# Designing a nanobody against a WYL domain-containing protein

A tryptophan on a beta strand, with several glutamates nearby, marks the site of interest on our target, a WYL domain-containing protein from unclassified Candidatus Micrarchaeota. All structures and outcomes here are computed predictions, not experimental measurements.

Target: MLSTRKKVERALAEGVLIDITYESAKRVVTERGVLPECVWEEDGREYCLGFCTLRNAERTFRLDRIKEISH

Starting nanobody: QVQLVESGGGLVQPGGSLRLSCAASGSISSFNIVGWYRQAPGEQRESVASMIRSGIKAYADSVKGRFTISRDNAKNTVALQMNSLKPEDTAVYYCHAAEVIGNKRYEYWGQGTQVTVSS

Predicted complex (target, then binder):
Amino acid sequence: MLSTRKKVERALAEGVLIDITYESAKRVVTERGVLPECVWEEDGREYCLGFCTLRNAERTFRLDRIKEISH
Amino acid sequence: QVQLVESGGGLVQPGGSLRLSCAASGSISSFNIVGWYRQAPGEQRESVASMIRSGIKAYADSVKGRFTISRDNAKNTVALQMNSLKPEDTAVYYCHAAEVIGNKRYEYWGQGTQVTVSS
Repeated sequence: MLSTRKKVERALAEGVLIDITYESAKRVVTERGVLPECVWEEDGREYCLGFCTLRNAERTFRLDRIKEISH
Repeated sequence: QVQLVESGGGLVQPGGSLRLSCAASGSISSFNIVGWYRQAPGEQRESVASMIRSGIKAYADSVKGRFTISRDNAKNTVALQMNSLKPEDTAVYYCHAAEVIGNKRYEYWGQGTQVTVSS
């Protein structure tokens, strides 16, 4: 079973959009498409920068706030 | 250490145009995102335009249709073409870039260039 990080890295390598269910810091749950650009770790947390179809702009997502992810 | 240096700012009349340029000391092809921010006195710095490595661009609503971001990997530069300038575009404009190396994110900012649109 692939971790969230591995699923995002696979989509990044393939250049494909992923659909995520994301819970913000304010506990608002949304669904959005993300085209990943890069993934990194900072202070024990993992992040993804990607183009967000809901915002029509780039956004940084915390991987531990992704509730569901599909390709 | 990557350094970013902006140029092309100045004073222009409303309706005029300016082209900002940002020269990078490192290869810009390695940056995951490049862009331009601006900050007017008493306001927070805001994103104006950005481009991820794949070439997808994003713009603030206030500049859509008037500003165009581009990059030239051979010249190692990022540009912002600003047309139909308005007094509310008056601000210091900052070049911005970020990249991930070895699972760590690095962020770079220029010192800024002043754009003044006379009213």

Numbering runs sequentially along each chain, not by an antibody scheme. The nanobody's CDR3 loop meets that tryptophan, Trp40, while CDR1 and CDR2 cover target Glu37, Leu49, Phe51 and Glu58. Each round mutates the baseline, the best design so far.

Round 1. A58S changes a CDR2 alanine resting against target Ala57. Does binding go up, go down or stay flat? Prediction: up, and A58S joins the baseline. Serine keeps the Ala57 contact and adds a hydrogen bond to target Glu58, probably a useful gain for very little extra bulk.

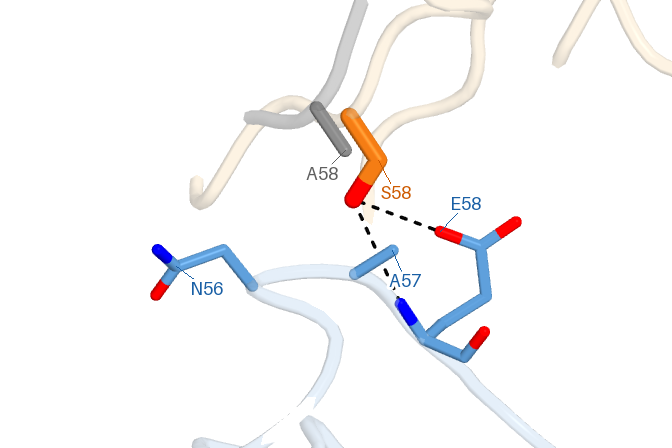
A58S, with the old side chain in gray, the new one in orange, and target Asn56, Ala57 and Glu58 in blue. These views use one predicted model apiece and draw its polar contacts as dashes; some don't hold up in repeat predictions, and the text doesn't count them.

Round 2. S50L and S54T replace CDR2 serines: Ser50 hydrogen-bonds to target Glu58, and Ser54 grazes target Glu37. What happens to complex formation? Prediction: it is strongly disfavoured. No reliable pose emerges. Leucine cannot make the Ser50 hydrogen bond, a plausible cause, though the mutations are tested together.

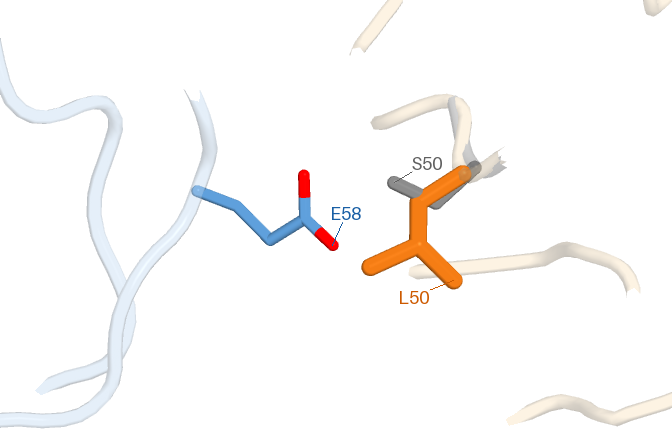
S50L near target Glu58, with the variant overlaid on the earlier pose.

Round 3. S58W puts tryptophan in place of the serine that touches target Ala57 and bonds to target Glu58. Where does it land relative to the baseline? Prediction: far below it. Tryptophan still meets Ala57 but trades the Glu58 hydrogen bond for one to the backbone of target Asn56. The large ring probably suits this spot poorly.

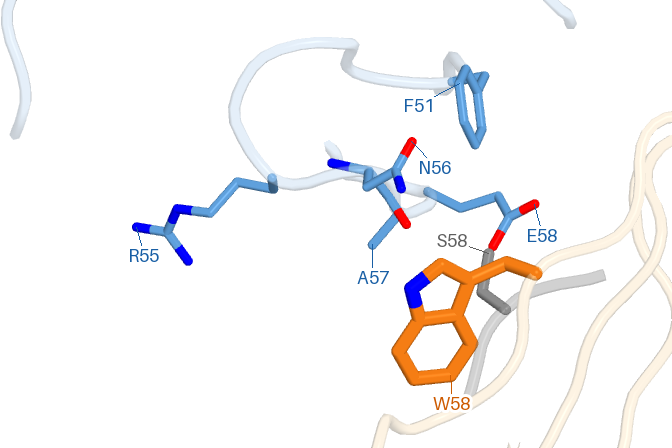
S58W with target Phe51, Asn56, Ala57 and Glu58.

Round 4. I33Y swaps out a CDR1 isoleucine lying against target Leu49 and Glu58. Is binding up, down or flat? Prediction: down. Tyrosine only brushes those residues, although binder Ile52 gains contact with Glu58. A compact, branched side chain seems to fit better than a long, flat one.

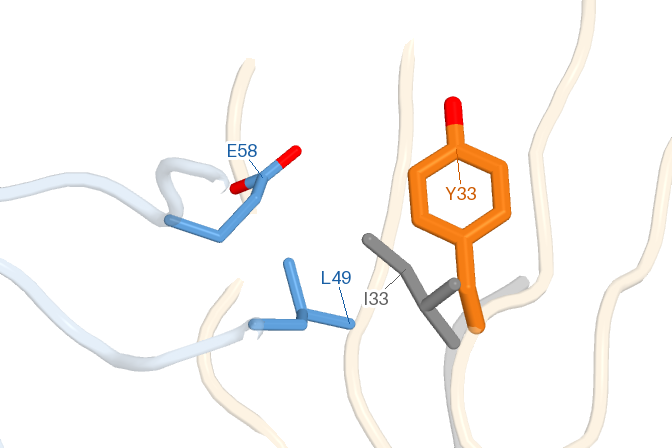
I33Y beside target Leu49 and Glu58.

Round 5. N32G removes a CDR1 side chain that hydrogen-bonds to target Glu37 and nestles against it and Cys38. How does complex formation respond? Prediction: it is strongly disfavoured. The variant has no trustworthy pose. Losing those contacts, and perhaps loosening the loop, could explain why.

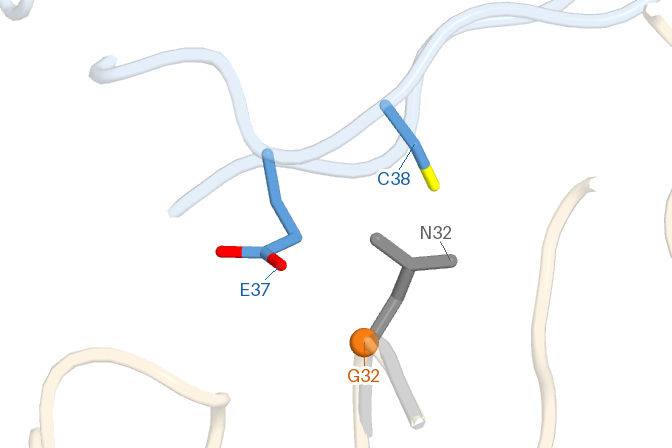
N32G overlaid on the earlier pose, with target Glu37 and Cys38.

Round 6. I52L reshapes a CDR2 side chain that leans on target Glu37. Where does this variant stand against the baseline? Prediction: above it, so I52L is carried forward with A58S. Leucine contacts target Leu49, Phe51 and Glu58 instead. Moving the branch point apparently lets it reach a hydrophobic patch that suits it.

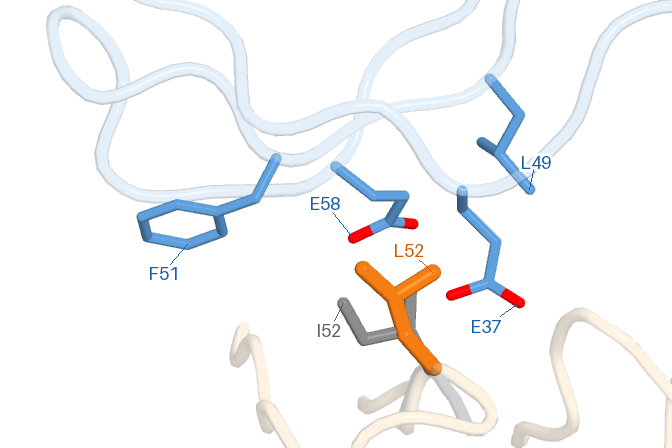
I52L among target Glu37, Leu49, Phe51 and Glu58.

Round 7. I56V shortens a CDR2 residue touching target Phe51, while K104D reverses a CDR3 charge at the fringe of target Trp40 and Glu41. Does binding rise, fall or hold? Prediction: it falls. Both positions keep their contacts, but binder Asn103 no longer sits against Trp40. Reduced hydrophobic bulk or repulsion from Glu41 could be responsible.

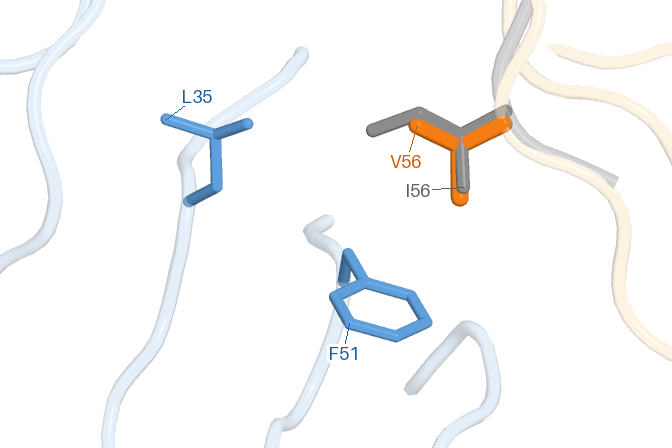
I56V with target Leu35 and Phe51.

Round 8. N103E alters a CDR3 asparagine that rests on target Trp40 and hydrogen-bonds to target Arg5 and Glu41. What is the effect on complex formation? Prediction: it is disfavoured. Glutamate forms a salt bridge with Arg5 and keeps the backbone-to-backbone bond with Glu41, but loses the other Glu41 bonding and the Trp40 contact. The new charge pair apparently cannot compensate.

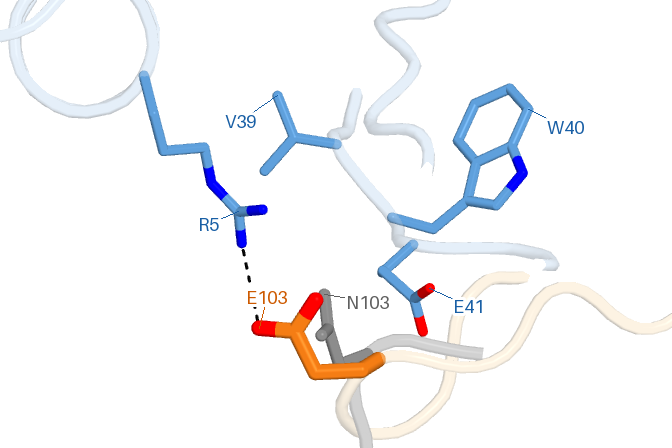
N103E with target Arg5, Trp40 and Glu41.

Round 9. S58Q lengthens the serine that touches target Ala57 and, in this baseline, bonds to both the side chain and backbone of target Glu58. Where does the variant land? Prediction: below the baseline. Glutamine keeps these interactions and also presses against Glu58, so the contacts do not explain the drop. Holding a longer, flexible side chain still may carry a cost.

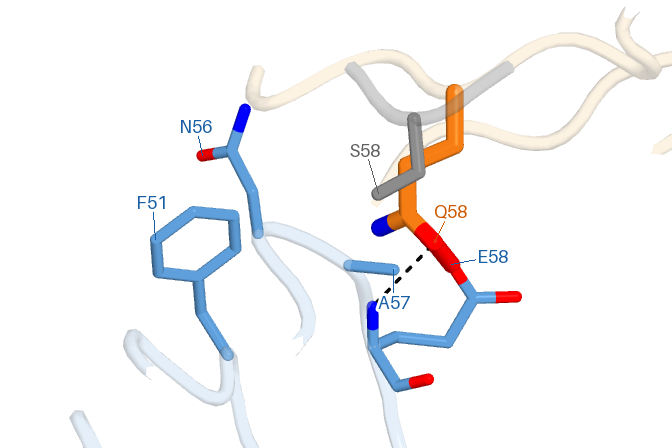
S58Q near target Phe51, Asn56, Ala57 and Glu58.

Round 10. R53F replaces the CDR2 arginine salt-bridged to target Glu37, and K104R changes the lysine skimming target Trp40 and Glu41. Is binding up, down or flat? Prediction: down. Binder Arg104 stays peripheral, Phe53 hardly reaches Glu37, and binder Asn32 loses its hydrogen bond to that glutamate. The lost polar contacts are a likely cause, though this round cannot separate the mutations.

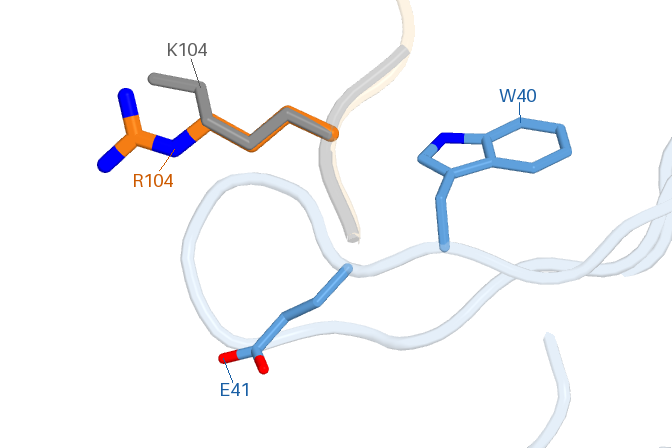
K104R beside target Trp40 and Glu41.

Round 11. N32R brings a positive charge to the position where asparagine bonds to target Glu37 and touches Cys38. How does complex formation fare? Prediction: it is strongly disfavoured. Arginine contacts both residues and makes a salt bridge with Glu37, so the contacts alone give no explanation. Its length may be awkward here.

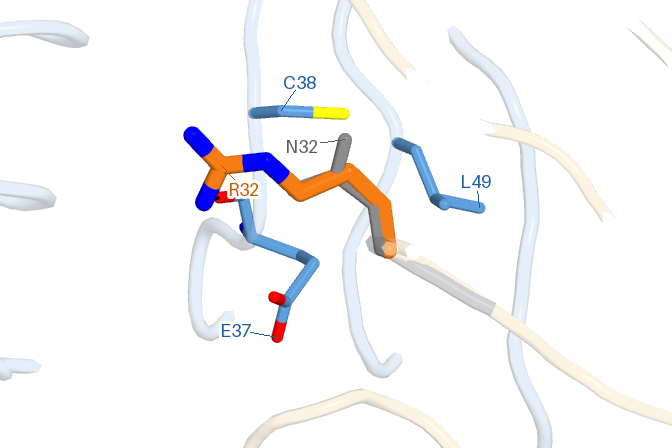
N32R with target Glu37, Cys38 and Leu49.

Round 12. S54A removes the hydroxyl from a serine in faint contact with target Glu37. How does it compare with the baseline? Prediction: on par, and serine stays. Alanine is just as marginal, suggesting that the hydroxyl contributes little.

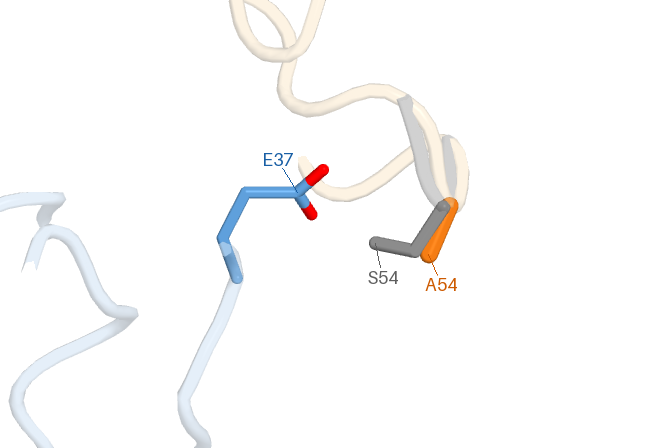
S54A near target Glu37.

Round 13. N32H substitutes a ring for the amide that bonds to target Glu37 beside Cys38. Does binding rise, fall or hold? Prediction: it falls. Histidine touches both residues but lacks the hydrogen bond. Taken with glycine and arginine, this suggests that both the size and the bonding geometry of asparagine matter.

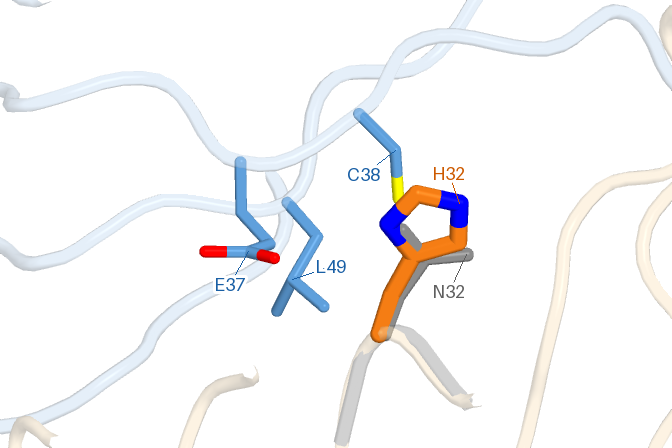
N32H with target Glu37, Cys38 and Leu49.

Round 14. L52N replaces the leucine against target Leu49, Phe51 and Glu58, while R105I replaces a CDR3 arginine lying on target Trp40. What happens to complex formation? Prediction: it is strongly disfavoured. The pose shifts, with Ile105 still on Trp40 and Asn52 merely grazing target Leu35. Binder Asn32 lets go of target Glu37, and binder Ile33 exchanges Leu49 for Glu37. Losing leucine's hydrophobic contact may unseat the loops, but R105I could contribute.

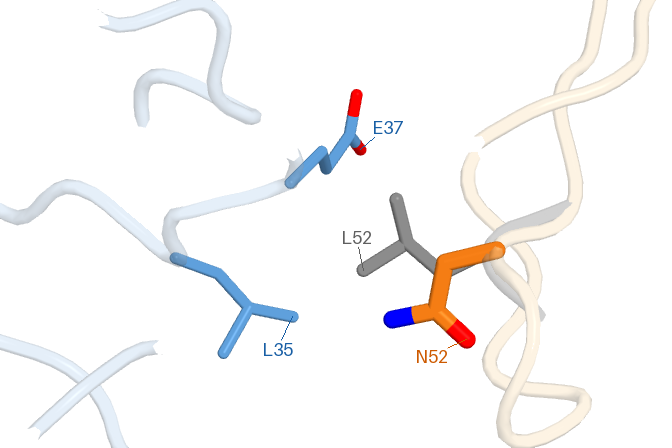
L52N with target Leu35 and Glu37, the old binder overlaid on the new pose.

Round 15. F31L changes a CDR1 phenylalanine with no lasting target contact, and I56L changes the isoleucine against target Phe51. Where does the pair land relative to the baseline? Prediction: above it, and both are kept. Leu31 also lacks a steady contact, and Leu56 still meets Phe51. The contacts reveal neither the reason for the gain nor which mutation supplies it.

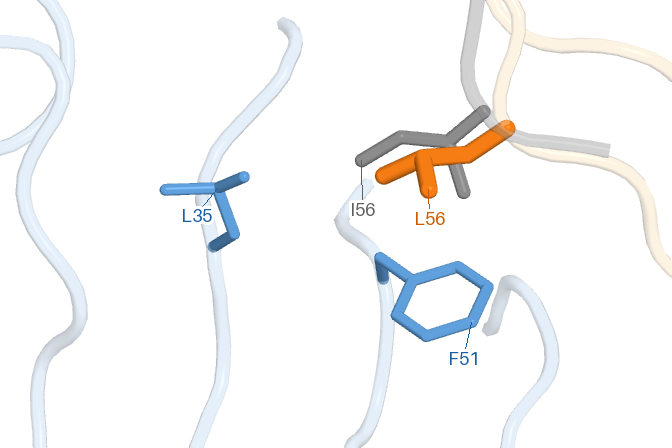
I56L with target Leu35 and Phe51.

Round 16. K104R, now alone, changes the lysine at the edge of target Trp40 and Glu41. Is binding up, down or flat? Prediction: flat, so lysine stays. Arginine makes the same glancing contacts. Although the baseline has since changed, this points to R53F as the likely liability in round 10.

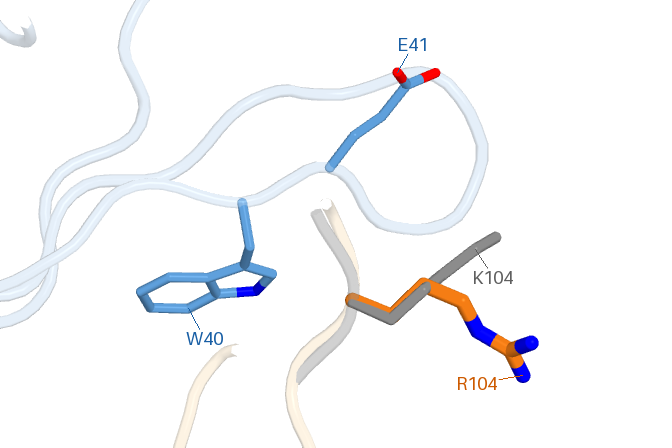
K104R near target Trp40 and Glu41.

The best design comes from round 15. It carries F31L, I52L, I56L and A58S, has a confidently modelled interface, and is predicted to be far better than the start.

Final nanobody: QVQLVESGGGLVQPGGSLRLSCAASGSISSLNIVGWYRQAPGEQRESVASMLRSGLKSYADSVKGRFTISRDNAKNTVALQMNSLKPEDTAVYYCHAAEVIGNKRYEYWGQGTQVTVSS

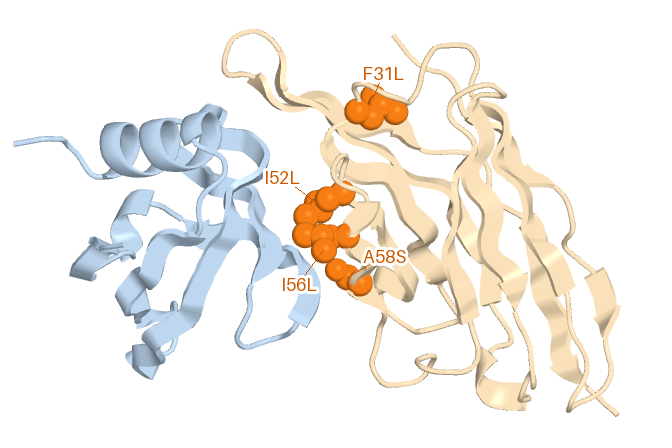
The final complex, with the target in pale blue, the binder in pale orange and the mutated side chains as orange spheres.

So what does this target want? Around its glutamates, the predictions favour well-fitted polar partners. Binder Asn32 and Arg53 engage target Glu37, while binder Ser50 and Ser58 hydrogen-bond to target Glu58, the latter to its backbone in the final model. At binder position 103, they favour a neutral asparagine that links target Arg5, Trp40 and Glu41.

On target Leu49 and Phe51, the predictions favour medium-sized aliphatic side chains: binder Ile33, Leu52 and Leu56, the last tested only alongside Leu31. Binder Val100 and Arg105 cover Trp40, though neither is tested alone. Peripheral binder positions 54 and 104 tolerate mild changes without gain.

The predictions argue against larger residues at binder position 58, tyrosine at 33, and giving up Asn32 or Arg53. They also caution against trading a well-placed asparagine for a salt bridge: at both 32 and 103, the charge pair forms in the model, yet the design fares worse.